The target is the ribonuclease P protein component from a Hydrogenedentes bacterium.

Target sequence: MSLLMAGQNAFPPCEHLTKRAEYLHVYEHGRKWVGRQFIFYLVRDEGVDRRFGVAVTRKVGNAVVRNRVKRYIREAYRHHRHRLDTGIVMVIVARPYAAQLTCAESHDAIGGLFESGGVLSE

Starting minibinder sequence: MKKKRKSAILEFDENDLLIGARAENAPVRRALRKLGPGASVARALMIIARALAREAGDDDDDDDWVEFDLDIEPLPGGGYRIEITVN

The two are predicted to dock like this:
Amino acid sequence: MSLLMAGQNAFPPCEHLTKRAEYLHVYEHGRKWVGRQFIFYLVRDEGVDRRFGVAVTRKVGNAVVRNRVKRYIREAYRHHRHRLDTGIVMVIVARPYAAQLTCAESHDAIGGLFESGGVLSE
Amino acid sequence: MKKKRKSAILEFDENDLLIGARAENAPVRRALRKLGPGASVARALMIIARALAREAGDDDDDDDWVEFDLDIEPLPGGGYRIEITVN
């Protein structure tokens, strides 16, 4: 099930597709955490320092809403940057529900993804 | 958008495996050649985000950070297309 189809169908089928095939993709190509608001992709790559990207679908809202969501994600990244591992490439994809979060909620959600991904140090 | 635009188009089948990729910019097209048929969404996004960041100049890099918009559409016959644009 694609990310779009999951969103259109209100939807657990992408969770059902996490069985065997999705595990193989994660182990071979990177790790993925799927939440209600965000999807976090992580690949470790000794050839880079840090690379970080954010993607926001048009279904999140108009340009003002999308830019606000991107800003919250960027601010969360800057807050944690000094603790992030090197040798990582990360992409955060904002799902439509991300538009409903406050700044504080977005920061908490993104911090939790970083912790779950094991990319923060003390 | 910020007036400068680099983009790529990725197409995936119903199993989230890459079936097509294209871009107008030569450096981005070269990065797309690293993606074979059947690449996962995670790998495709990783490679394209890095390539678009290089082309957008955001790697000038106050913070090693790239922002992009996704425009995602279903394909006739199944699967979907993602257009990725760097802001």
């Amino acid at each position: 099930m694609s990310l779009l189809m999951a969103g259109q169908n209100a939807f657990p089928p992408c969770e059902h597709l996490t069985k065997r095939a999705e595990y193989l993709h994660v182990y071979e190509h990177g790790r993925k955490w799927v939440g209600r608001q965000f999807i976090f992709y992580l690949v470790r790559d000794e050839g880079v320092d840090r690379r970080f990207g954010v993607a926001v679908t048009r279904k999140v809202g108009n340009a003002v809403v999308r830019n606000r969501v991107k800003r919250y994600i960027r601010e969360a990244y800057r807050h944690h940057r000094h603790r992030l591992d090197t040798g990582i490439v990360m992409v955060i994809v904002a799902r439509p529900y991300a538009a409903q979060l406050t700044c504080a909620e977005s920061h908490d959600a993104i911090g939790g993804l970083f912790e779950s991904g094991g990319v923060l140090s003390e | 958008m910020k007036k400068k635009r680099k983009s790529a188009i990725l197409e995936f089948d119903e199993n989230d495996l890459l079936i097509g990729a294209r871009a107008e910019n030569a450096p981005v097209r070269r990065a797309l050649r690293k993606l074979g048929p059947g690449a996962s969404v995670a790998r495709a996004l990783m490679i394209i985000a890095r390539a678009l960041a290089r082309e957008a100049g955001d790697d000038d890099d106050d913070d090693d950070w790239v922002e992009f918009d996704l425009d995602i559409e279903p394909l006739p016959g199944g699967g979907y297309r993602i257009e990725i644009t760097v802001n």

Every structure and change in binding described here is predicted, not measured.

The first mutant, with binder substitutions I72N and E73K, lowers predicted binding. In the binder's third strand, I72 rests against target L4, while E73 has no lasting partner. The mutant finds no reliable placement. Losing a hydrophobic contact could be responsible, but so could the charge reversal. The starting design remains the incumbent, the best so far.

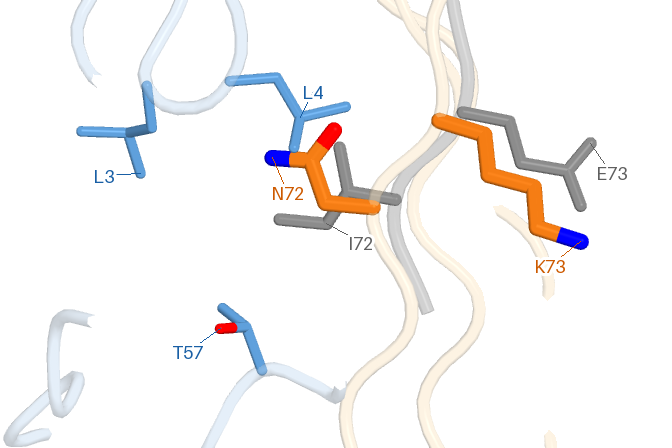
I72N and E73K on the earlier design's pose near target L3, L4 and T57, with old side chains gray, new ones orange and target residues blue. Throughout, dashed lines are the polar contacts of just the one model drawn; a bond that most other predictions lack is treated as absent in the text.

Checked in silico, L70E looks like a large downgrade. Binder L70 lies against target A55 and V93, and its backbone hydrogen-bonds to target V56 and R58. With glutamate, no clear binding mode emerges, probably because this nonpolar patch cannot compensate for burying a charge.

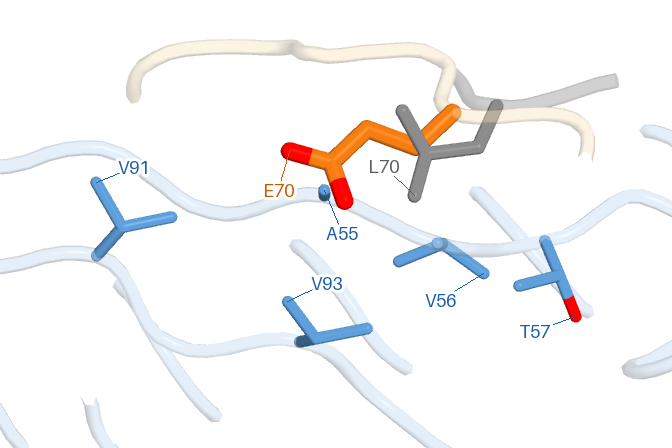
L70E on the earlier pose, near target A55, V56, T57 and V93.

For E14K with L70V, the predicted outcome is a loss of affinity. Binder E14 is a loop residue without a persistent contact, and the mutant's placement is uncertain. Valine keeps position 70 hydrophobic but may be too short to reach target A55 and V93, though its effect cannot be separated from that of E14K.

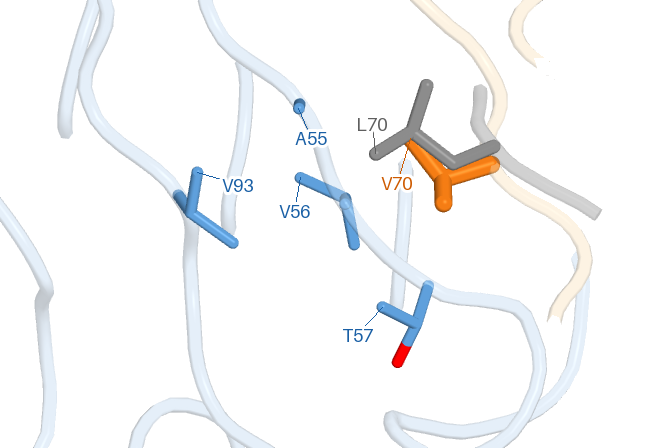
L70V beside target A55, V56, T57 and V93.

Here W65M with I72A lowers modelled binding. Binder W65 spreads across target F52, V54, I73, R74 and Y77. Both substitutions shrink contacting side chains on the third strand, and either could explain why the mutant does not dock convincingly.

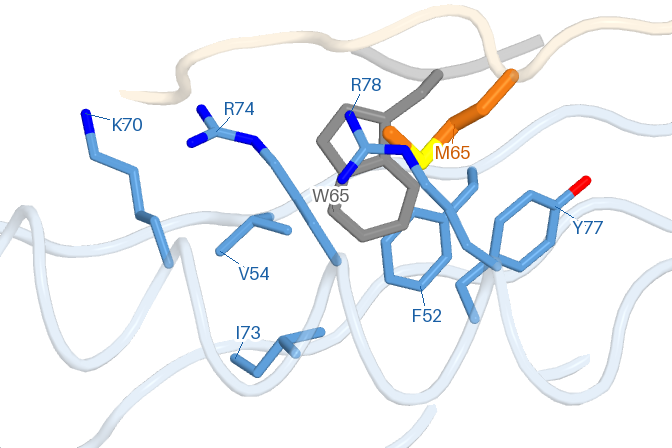
W65M among target F52, V54, I73, R74 and Y77.

In silico, R22E with R43L looks like a large upgrade. Neither binder position holds a steady target contact before or after. The binder shifts and its W65 leaves target I73, which does not explain the gain. One possibility is that removing two positive charges and adding a negative one suits this arginine-rich site. This mutant becomes the incumbent.

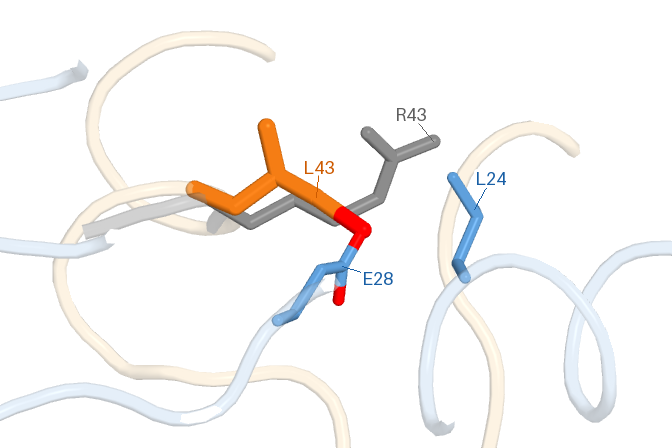
R43L near target L24 and E28, with the old binder laid onto the new pose.

For L32F with S40D, the prediction is a large loss of affinity. Binder L32, in the first helix, has no regular target partner, while S40 grazes target E28 and V43. The mutant has no dependable pose. Aspartate might repel target E28, or phenylalanine might crowd the binder's own fold.

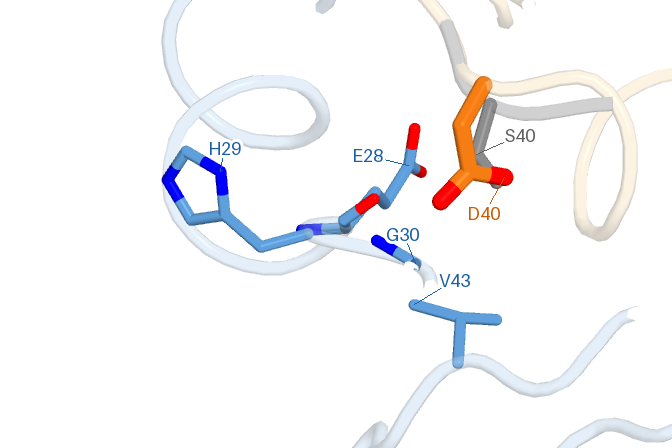
S40D on the earlier pose, near target E28, H29, G30 and V43.

Here A26P with W65I raises predicted binding. Binder position 26 makes no lasting contact either way. I65 keeps tryptophan's contacts with target F52, R74 and Y77 but trades V54 for R78. As the pose adjusts, binder E67 settles against target R74, and binder D71 leaves target R58. Beta-branched isoleucine suits a strand, which may help, but the proline could also contribute. Both are carried forward.

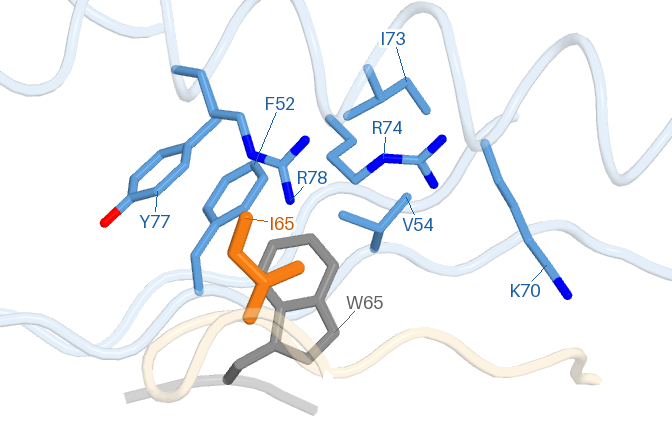
W65I among target F52, V54, R74, Y77 and R78.

Checked computationally, L17R with F68R looks like a severe downgrade. Binder F68 covers target G53, A55 and V91 while pairing its backbone with target V54 and V56. Binder L17 only brushes target H29. The mutant cannot be placed reliably, plausibly because arginine fits the nonpolar patch poorly, or because both substitutions add positive charge against a basic protein.

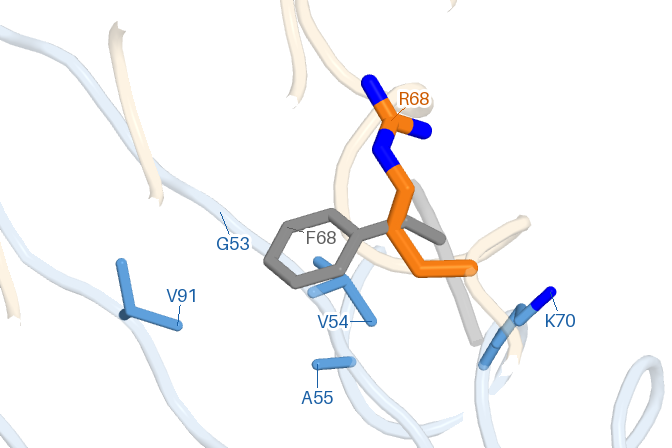
F68R on the earlier pose, near target G53, V54, A55, K70 and V91.

For I65L with D69N, the computed outcome is a large loss of affinity. Binder D69 forms salt bridges with target R66 and K70, which neutral asparagine cannot retain. Leucine at 65 also changes the shape presented to target Y77 and its neighbors. No clear pose emerges, and either substitution may be responsible.

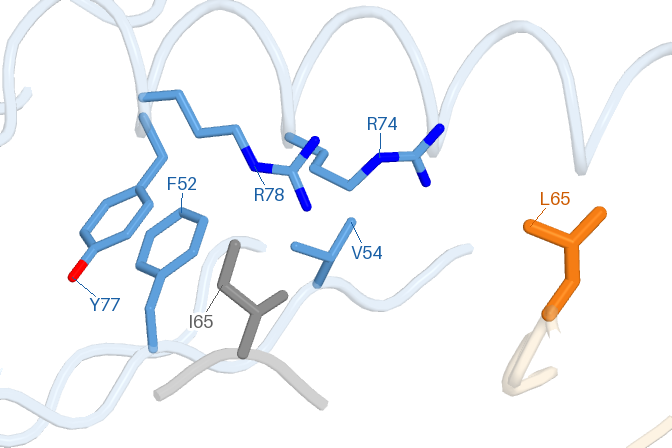
I65L on the earlier pose, near target F52, R74, Y77 and R78.

Here L43R with I65W, restoring two starting residues, sharply lowers predicted binding. Binder position 43 loses its light touch on target V43, and position 65 loses target R78. The binder moves, and its D16, D64 and E67 stop packing against target K32, Y77 and R74, respectively. This supports keeping L43 and I65 without showing which matters more.

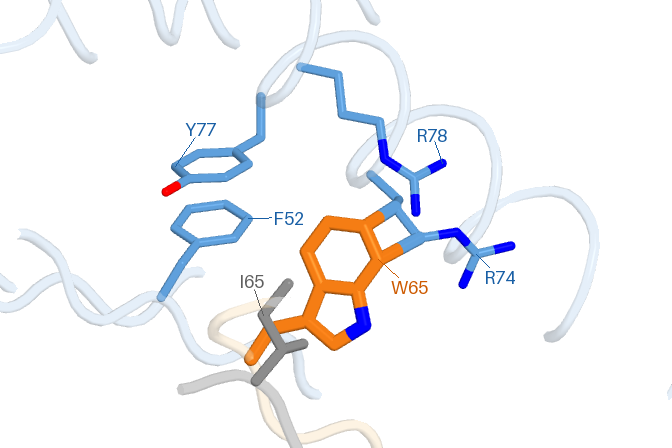
I65W near target F52, R74, Y77 and R78, with the old binder laid onto the new pose.

In silico, L17M looks like a wash. Methionine lies more fully against target H29, and binder S40, A42 and D71 pick up target V43, V89 and R58, respectively. Extra contacts need not mean stronger predicted binding, and the incumbent keeps L17.

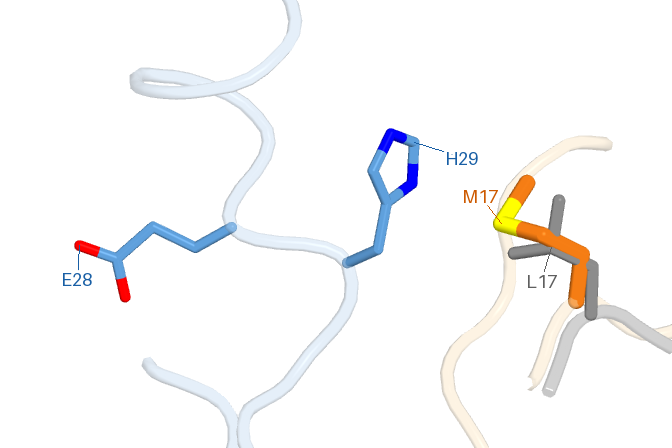
L17M beside target E28 and H29.

For M46F, the predicted outcome is a gain of affinity. From the binder's second helix, both side chains meet target R51, F52 and V89, but the larger, more rigid ring may fill that surface better. In the shifted pose, binder S40, A42 and D71 gain target V43, V89 and R58, while binder I65 loses target F52. The same gains accompany L17M without benefit, which points toward the ring itself. F46 joins the incumbent.

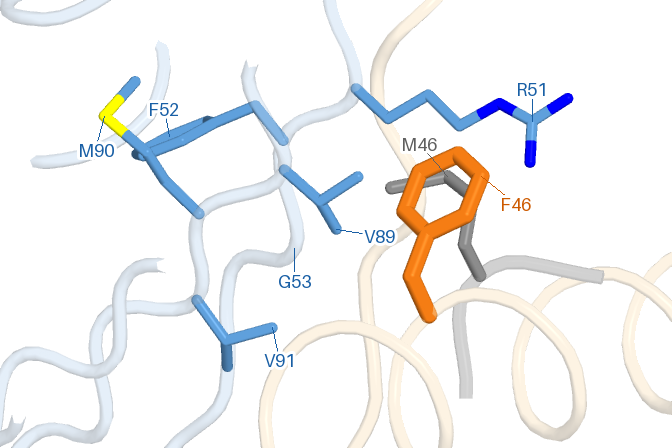
M46F near target R51, F52, G53, V89 and V91.

Here N25S keeps modelled binding steady. Neither side chain in this binder loop engages the target, which probably explains the tolerance. Binder I65 slips off target R78 at no evident cost, and the incumbent stands.

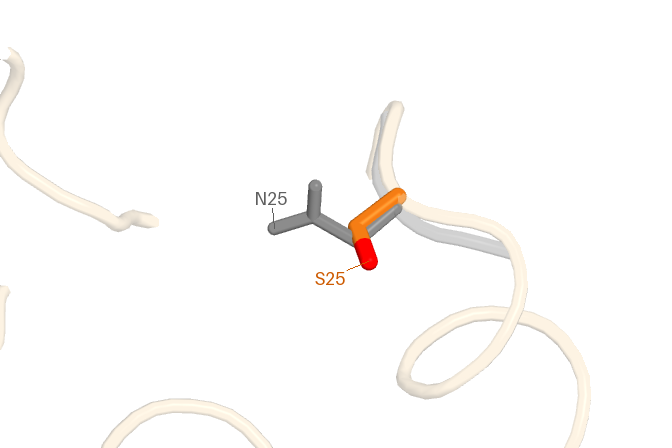
N25S with the old binder laid onto the new pose and no target residue close enough to draw.

Checked in silico, P37L with D69E looks like an even trade. Binder loop position 37 gives up target F11 and Y23, while E69 preserves the salt bridges to target R66 and K70 and also reaches V56. With the pose shifted, binder L45 gains target Y41, but binder I65 and E67 lose packing against target R78 and K70. Gains and losses may cancel, and neither substitution is kept.

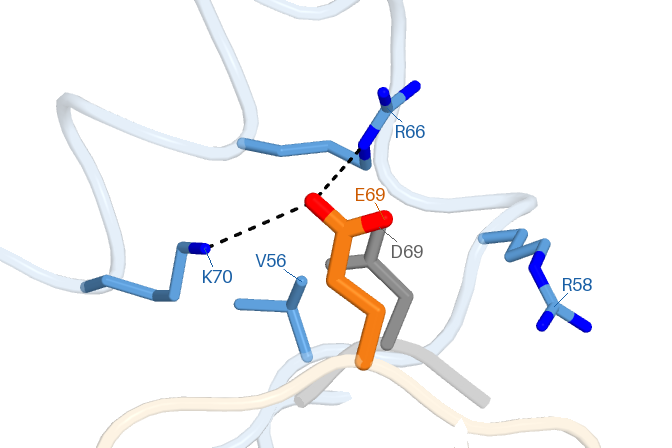
D69E among target V56, R58, R66 and K70.

For L17R with D69E, the prediction is a large loss of affinity. In the incumbent, L17 sits against target H29, whereas the mutant has no settled placement. Since D69E is tolerated alongside P37L, and both mutants containing L17R fare badly, suspicion falls on the arginine. That also means F68R cannot take sole blame for the earlier result.

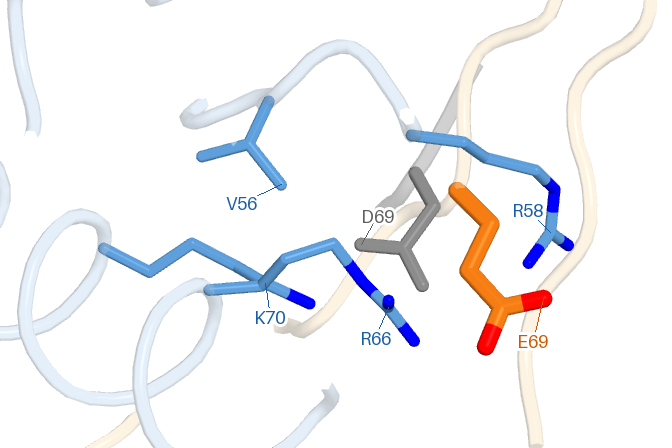
D69E on the earlier pose, near target V56, R58, R66 and K70.

Here G20A leaves predicted binding about level. G20, in the binder's second strand, only skims target F11, and alanine makes no stable contact, so little seems to be at stake. The incumbent keeps glycine.

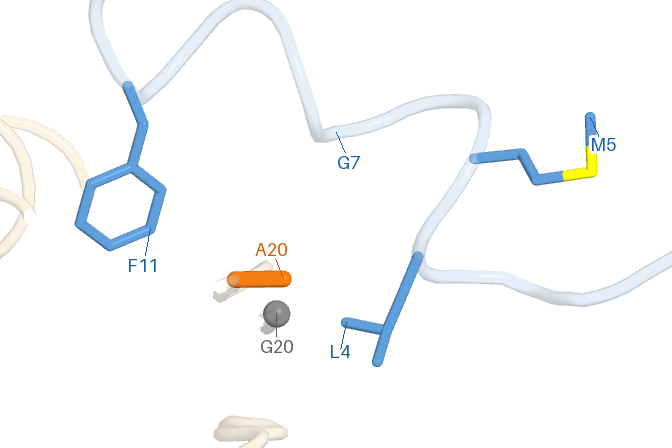
G20A near target L4, M5, G7 and F11.

The best design overall carries R22E, A26P, R43L, M46F and W65I, and is predicted to bind far better than the start.

Final sequence: MKKKRKSAILEFDENDLLIGAEAENPPVRRALRKLGPGASVALALFIIARALAREAGDDDDDDDIVEFDLDIEPLPGGGYRIEITVN

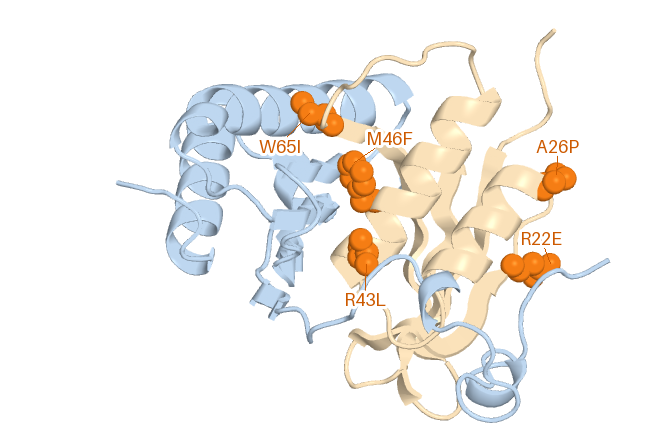
The final complex, with the target pale blue, the binder pale orange and side chains that differ from the start as orange spheres.

Against this target, the predictions favor a binder strand whose backbone pairs with target F52, V54, V56 and R58, here through binder positions 64, 66, 68 and 70. Hydrophobic F68 and L70 cover the patch around target A55. Acidic side chains meet the surrounding positive charges: binder D64 pairs with target R81, E67 with R74, D69 with R66 and K70, and D71 with R58. Glutamate also appears acceptable at 69. At binder position 65, facing target Y77 and R78, the favored designs carry isoleucine, though it is never tested alone.

Beyond that strand, the clearest preference is for phenylalanine over methionine at binder position 46, against target R51, F52 and V89. Binder E22 and L43 are favored as a pair, and in the final model they touch target L4 and Y27. Either leucine or methionine at binder position 17 suits target H29. The predictions argue against burying a charge at binder position 70 and, less directly because the evidence comes from paired substitutions, against adding arginines near the interface, neutralizing D69, or shortening L70 and I72.